# An antibody interface on a FecR C-terminal domain-containing protein

The surface covered by this antibody Fv spans strands, helices and a loop of the FecR C-terminal domain-containing protein from *Williamwhitmania taraxaci*. The strands present aromatic rings, threonines and an adjacent pair of opposite charges, while the helices add prolines and other nonpolar side chains.

Target sequence: MPNGSKVSFFYREAPLYEVFQEIERQYNVRIQSMGISNRTYTGFFRKGNLKETLDLVCQPMSLTYSIQGRMVTIK

Starting Fv: VH: QVQLQQSGPELVRPGASVKISCKASGYNFLNRLFNWVKQRPGQGLEWIGWIYPRISLTKYNEKFKGKATLTVDKSSSTAFMQLSSLTSEDSAVYFCATQKLNGMEYWGQGTTVTVSS VL: DIVMTQAAFSNPVTLGTSASISCRSSKSLDKSNGVIKLYWYLQRPGQSPQLLIYRASNRASGVPDRFSGSGSGTDFALRISRVEAEDVGVYYCGQSSDDPDTFGTGTKLELK

Binder residues are marked HC (heavy chain) or LC (light chain), and unmarked residues belong to the target. Numbering is sequential along each chain and follows no antibody convention. Each step edits the best design so far, called the reference, and is compared with it. All structures and effects on binding come from computation, and none has been measured.

## CDR-H3 and the charged pair

Step 1 combines HC Gln99Glu, LC Val35Ile and LC Ser96Thr, and is predicted to strengthen binding. HC Gln99 hydrogen-bonds to the target's Arg12 and Glu13, whereas the glutamate forms a salt bridge with Arg12 at the price of sitting near the like charge of Glu13. LC Ile35 rests on Pro15 as the valine does, and LC Thr96 presses more closely against Arg12, which loses its contact with HC Trp50. Charge pairing is a plausible source of the gain, but no edit is isolated. All three enter the reference.

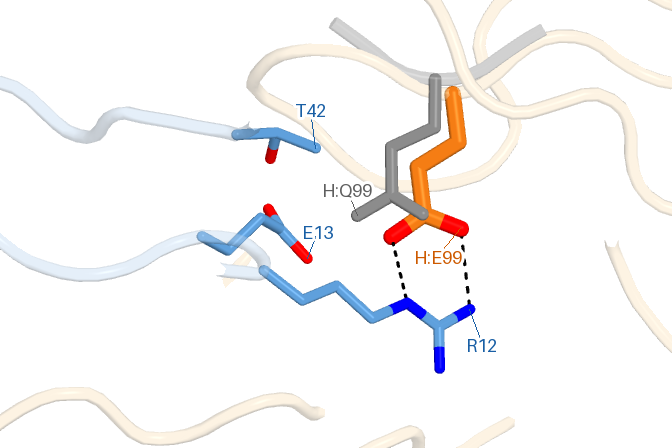
HC Gln99Glu, with the old side chain in gray, the new one in orange, and target Arg12, Glu13 and Thr42 in blue. Here and below, any dashes link polar atoms that lie close in one sampled model; the text counts only contacts that most of the models share.

In step 2, HC Leu101Gly alone is predicted to be helpful, and it is kept. The backbone hydrogen bond to Thr40 survives, the leucine's contact with Met61 disappears, and HC Arg54 gains a contact with Phe44. Since removing the side chain helps, this position probably needs room or backbone freedom more than hydrophobic bulk.

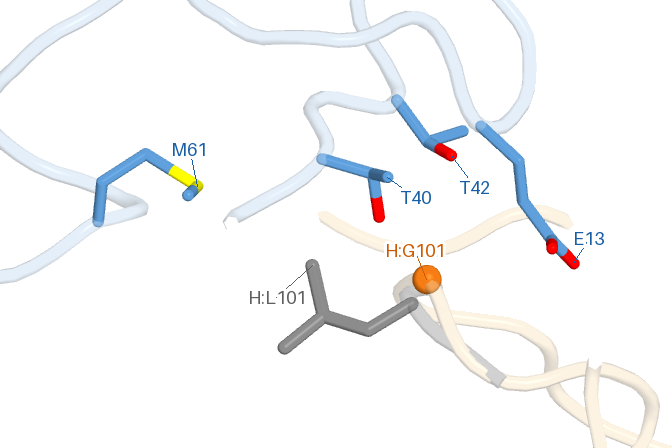
HC Leu101Gly beside target Glu13, Thr40, Thr42 and Met61.

Step 3, the reversion LC Thr96Ser, leaves predicted binding about the same. The serine only grazes Arg12 and Glu13, while Glu13 gains a contact with LC Arg55 and loses its hydrogen bond to the HC Gly103 backbone. The threonine's packing against Arg12 thus appears dispensable, although it stays in the reference.

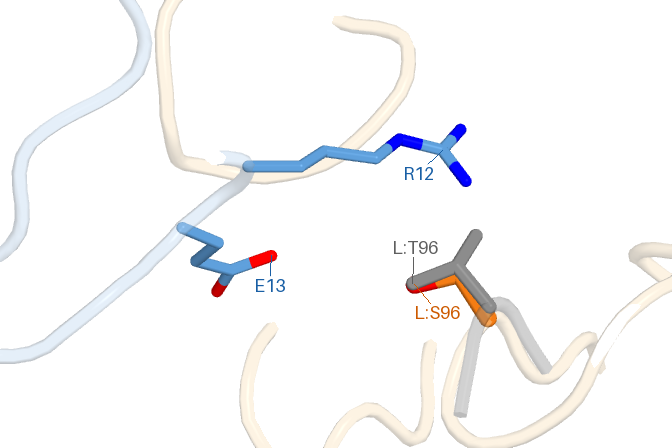
LC Thr96Ser beside target Arg12 and Glu13.

Pairing HC Lys100Pro with LC Thr96Ser in step 4 is predicted to be harmless, with no gain to carry forward. Proline has no amide hydrogen and restricts the main chain, and the backbone hydrogen bond from this position to Thr42 is lost. Contacts around Glu13 shift as in step 3.

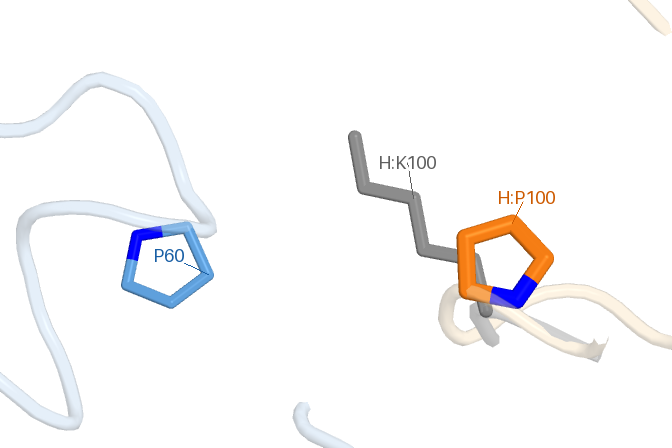
HC Lys100Pro with target Pro60.

Step 5 makes HC Gly101Leu, LC Tyr39Leu and LC Thr96Ser, a set that is predicted to weaken binding and is discarded. HC Leu101 regains Met61, but LC Leu39 cannot replace the tyrosine's hydrogen bond and packing with Glu13. Added contacts from HC Trp50 and HC Glu99 to the charged pair do not compensate. Undoing step 2 and removing the tyrosine may both contribute.

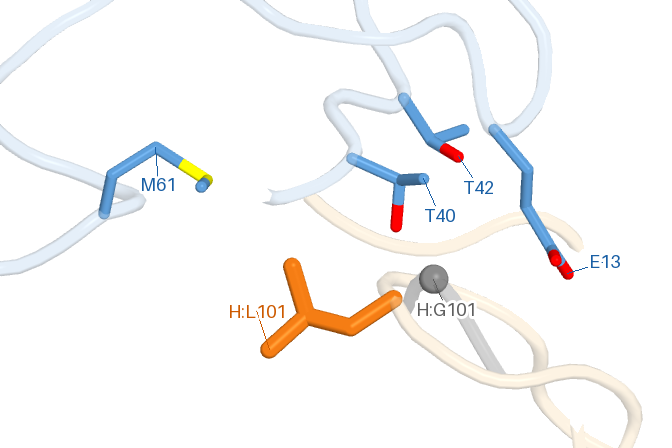
HC Gly101Leu among target Glu13, Thr40, Thr42 and Met61.

HC Leu57Phe, HC Gly101Asp and LC Asp101Ile, in step 6, are predicted to weaken binding greatly. The isoleucine removes the LC salt bridge to Arg12. HC Asp101 lacks the backbone bond to Thr40 and only brushes its surroundings, while HC Phe57 meets Phe44 instead of Phe10, which also loses HC Tyr52. A broken charge pair and a carboxylate in a position that favors glycine are both likely costs. The reference stands.

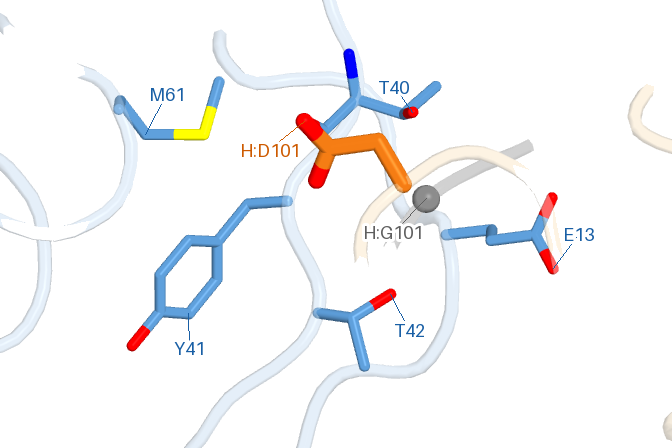
HC Gly101Asp among target Glu13, Thr40, Tyr41, Thr42 and Met61.

Step 7 tests HC Met104Ser, which is predicted to be neutral and is not retained. Neither side chain makes lasting contact with the target, which may explain why such a change in size and polarity is tolerated.

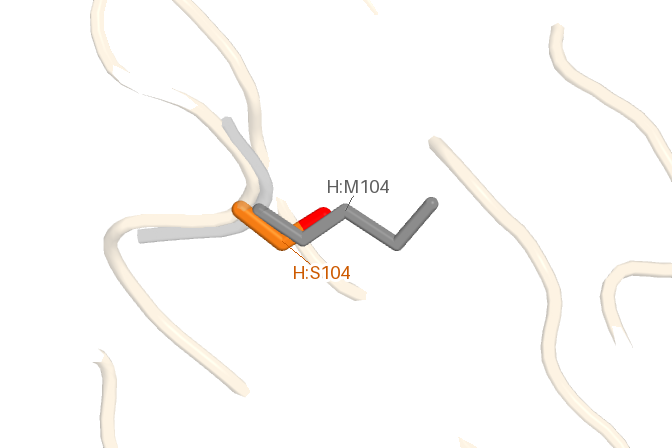
HC Met104Ser, with no target residue near enough to draw.

## The loops over the target's strands

For step 8, the combination of HC Trp50His, LC Arg55His and LC Asp101Tyr is predicted to be very harmful and is dropped. In the reference, the tryptophan lies against Phe10, the arginine hydrogen-bonds to Thr40, and the aspartate pairs with Arg12. The variant cannot be placed reliably on the target, so its contacts are unknown. Shrinking a ring and replacing two charged residues plausibly loosens several anchors at once.

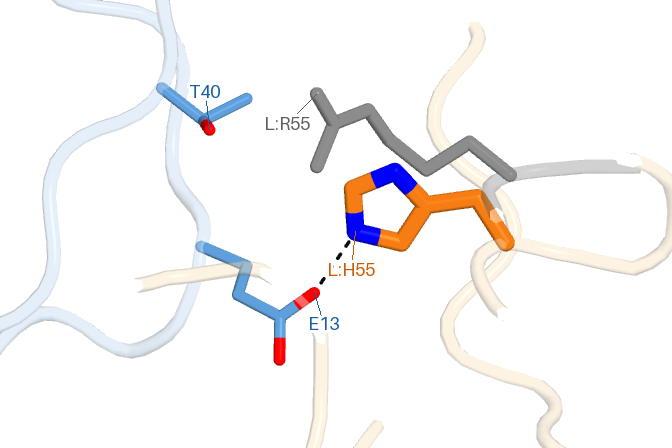
LC Arg55His with target Glu13 and Thr40.

Step 9 joins HC Lys100Gly to LC Asp99Ser and is predicted to weaken binding sharply, so neither is kept. HC Lys100 holds Thr42 through its backbone, whereas LC Asp99 has no stable target partner. The new binding mode is uncertain, and contacts do not explain the loss. One possibility is that a glycine next to HC Gly101 leaves the loop too flexible.

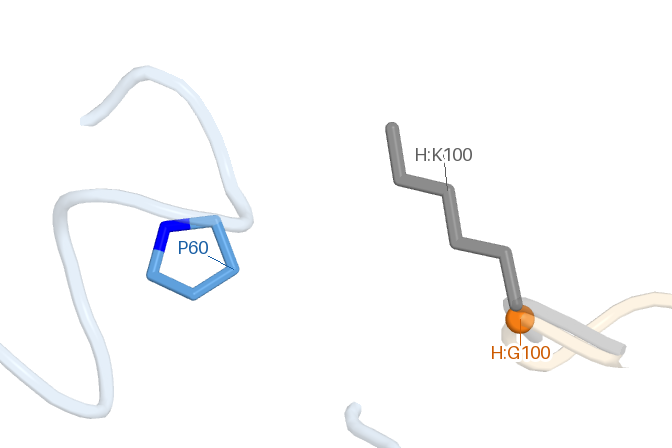
HC Lys100Gly near target Pro60, with the variant laid onto the earlier design's pose.

On its own, in step 10, HC Lys100Pro is predicted to make little difference, and the reference is unchanged. The backbone bond to Thr42 again gives way to a glancing contact, and LC Arg55 comes against Glu13. Neither that bond nor the lysine's charge seems essential. Tolerance of a rigid residue fits the flexibility explanation for step 9 without proving it.

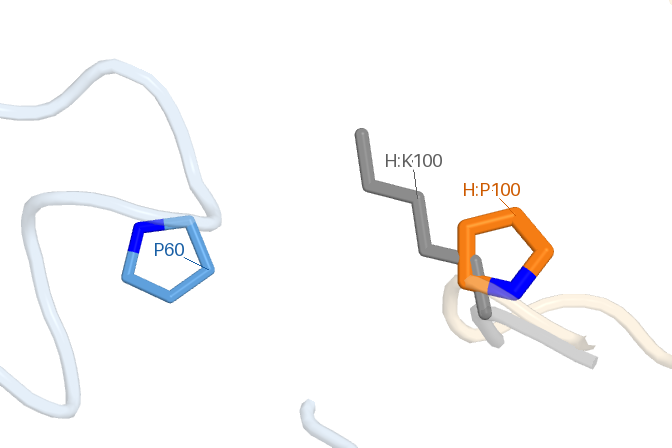
HC Lys100Pro near target Pro60.

Step 11 introduces HC Gly103Leu, which is predicted to be harmful and is set aside. The glycine's backbone hydrogen-bonds to Glu13, but the leucine merely skims Arg12 and Glu13. HC Lys100 also loses its bond to Thr42, and HC Arg54 leaves Leu56. Because both backbone bonds are lost without penalty in step 4, the likelier cause is a bulky side chain disturbing how the loop sits.

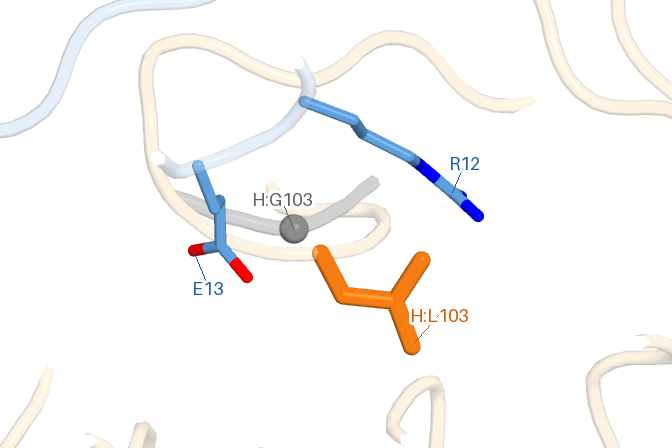
HC Gly103Leu beside target Arg12 and Glu13.

## The aromatic patch and the Pro60 helix

Together, HC Leu33Met and HC Tyr52Ile in step 12 are predicted to weaken binding severely, and the reference holds. HC Leu33 touches Phe10, Arg12 and Thr42, while the HC Tyr52 ring spreads across Phe10, Gly43 and Phe44. No dependable pose emerges for the variant. A branched isoleucine probably substitutes poorly for a flat ring, although the methionine may share the blame.

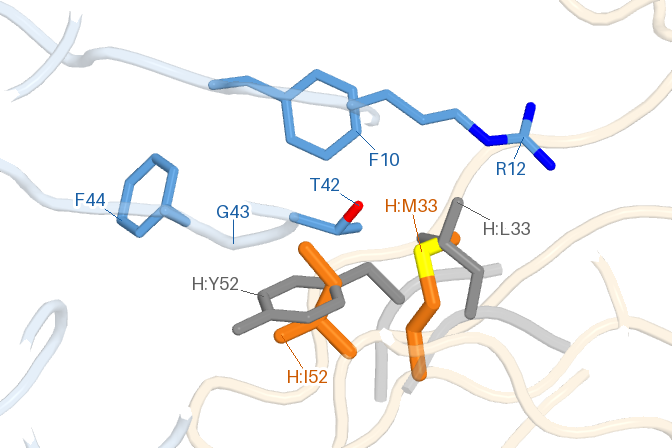
HC Leu33Met and HC Tyr52Ile with target Phe10, Arg12, Thr42, Gly43 and Phe44.

Step 13 brings together HC Asn31His, HC Phe34Tyr and LC Thr96Ser, and is predicted to strengthen binding. HC His31 lies on Pro60, as the asparagine does, and neither residue at HC 34 engages the target steadily. The shifts around Glu13 seen in step 3 recur, and HC Arg54 loses Leu56. Since the LC reversion is neutral alone, the gain probably comes from CDR-H1, perhaps through a better fit of ring against proline or through support within the binder. All three edits are carried forward.

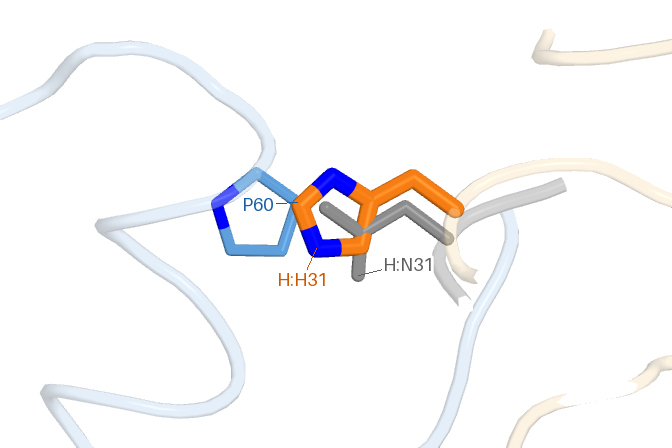
HC Asn31His with target Pro60.

In step 14, HC Asn28Thr, HC His31Asn and HC Lys100Pro are jointly predicted to be harmful and are not adopted. HC 28 remains without a stable contact, and HC Asn31 still meets Pro60. The proline gives up the lysine's hydrogen bonds to Thr42 and, in this reference, to the Pro60 backbone. LC Asn33 loses its bond to Tyr17, while HC Arg54 regains Leu56. The result fits a preference for histidine at HC 31 but does not isolate it.

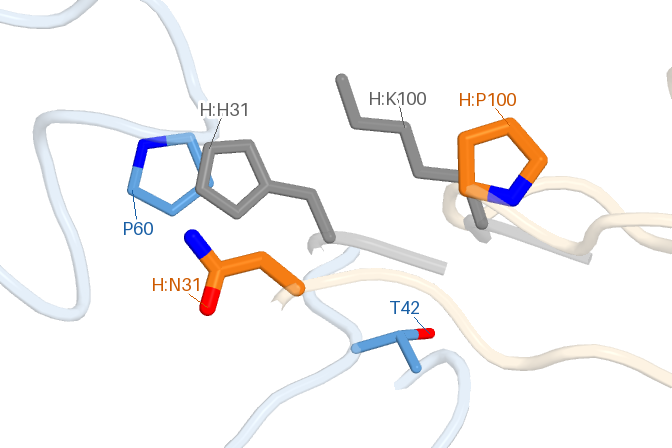
HC His31Asn and HC Lys100Pro with target Thr42 and Pro60.

Step 15, comprising HC Leu33His, HC Ile55Pro and HC Leu57Arg, is predicted to be strongly harmful and is rejected. Both leucines ordinarily contact Phe10, and the isoleucine contacts Phe44. The variant's placement is too uncertain to describe, but polar side chains would be expected to suit this greasy patch poorly, and proline could reshape CDR-H2.

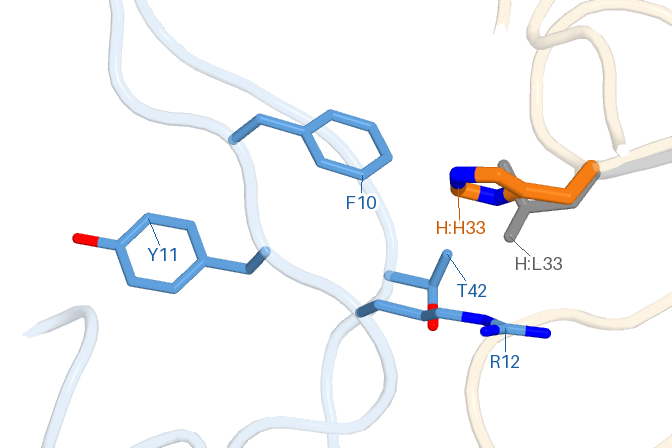
HC Leu33His with target Phe10, Tyr11, Arg12 and Thr42, the variant laid onto the earlier design's pose.

With HC Tyr52Ala, HC Leu57Ile and LC Tyr39Phe, step 16 is predicted to weaken binding greatly, leaving the reference in place. Again the modelled pose is unreliable. Alanine removes the ring that covers Phe10, Gly43 and Phe44, isoleucine alters the shape facing Phe10, and phenylalanine lacks the hydroxyl for bonding to Glu13. Their separate costs cannot be told apart.

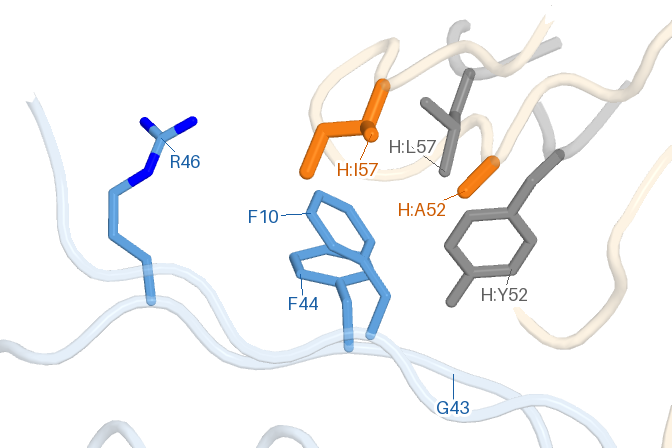
HC Tyr52Ala and HC Leu57Ile with target Phe10, Gly43, Phe44 and Arg46.

## The flanks of CDR-H3

Step 17 repeats HC Met104Ser on the current reference, where it is predicted to be harmless but brings no advantage and is not kept. The position still has no stable target contact, although HC Asn35 gains a hydrogen bond to Arg12.

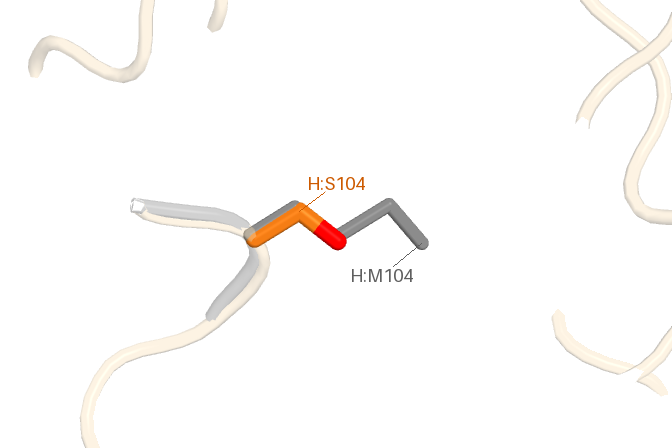
HC Met104Ser, with no target residue within drawing range.

Step 18 combines HC Lys100Pro with HC Met104Ser and is predicted to strengthen binding, so both are kept. The proline exchanges the hydrogen bonds to Thr42 and Pro60 for packing against Glu13. HC His31 extends to Gln59, and Arg12 gains a hydrogen bond from HC Asn35 and contact with HC Trp50. Meanwhile HC Leu33 leaves Phe10, and HC Glu99 loses both its salt bridge to Arg12 and its unfavorable closeness to Glu13. Each edit is neutral alone, so the pair may cooperate to reseat the loop. The proline is tested alone only on an earlier reference, however, so the background could also matter.

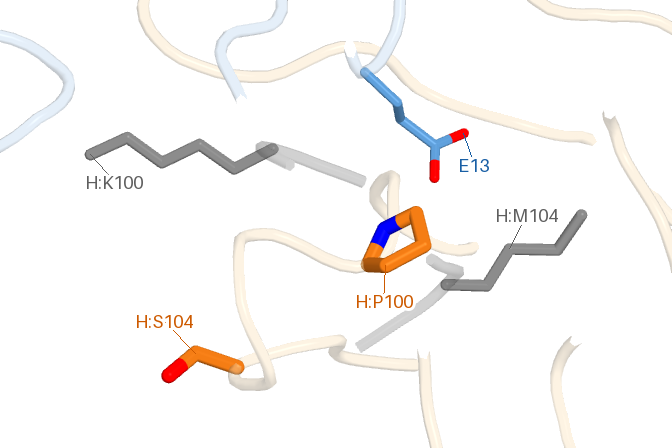
HC Lys100Pro and HC Met104Ser with target Glu13, the old binder laid onto the new pose.

## The interface as a whole

The design from step 18 is the best overall and is predicted to bind far more strongly than the starting Fv. It carries HC Asn31His, HC Phe34Tyr, HC Gln99Glu, HC Lys100Pro, HC Leu101Gly, HC Met104Ser and LC Val35Ile.

Its sequence is: VH: QVQLQQSGPELVRPGASVKISCKASGYNFLHRLYNWVKQRPGQGLEWIGWIYPRISLTKYNEKFKGKATLTVDKSSSTAFMQLSSLTSEDSAVYFCATEPGNGSEYWGQGTTVTVSS VL: DIVMTQAAFSNPVTLGTSASISCRSSKSLDKSNGIIKLYWYLQRPGQSPQLLIYRASNRASGVPDRFSGSGSGTDFALRISRVEAEDVGVYYCGQSSDDPDTFGTGTKLELK

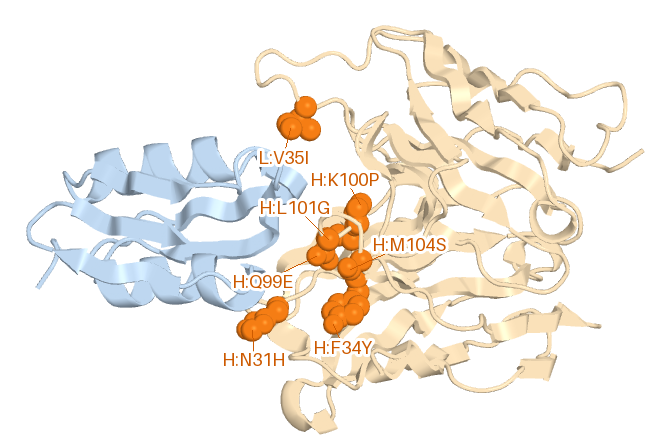
The whole final complex, with the target in pale blue, the binder in pale orange and the side chains that differ from the start as orange spheres.

In this confidently modelled complex, HC Trp50, HC Tyr52, HC Ile55 and HC Leu57 cover the patch formed by Phe10 and Phe44. The predictions favor aromatic and aliphatic side chains there, although the evidence comes from combined edits. At the helices, the favored design sets HC His31 against Gln59 and Pro60, and LC Ile35 against Pro15.

For the polar surface, the predictions favor matched partners: the LC Asp101 carboxylate and the HC Asn35 amide for Arg12, the hydroxyls of LC Tyr39 and LC Ser96 for Glu13, and LC Arg55 and HC Asn102 for Thr40. HC Glu99 ends up against Thr42, so its earlier salt bridge is apparently not required.

Within CDR-H3, shape seems to count for more than added contact. The predictions favor glycine at HC 101 and HC 103, and proline at HC 100 when accompanied by serine at HC 104. They disfavor bulk at either glycine, as well as combinations that strip rings from the aromatic patch, put polar groups against it, or deprive Arg12 and Glu13 of their LC partners.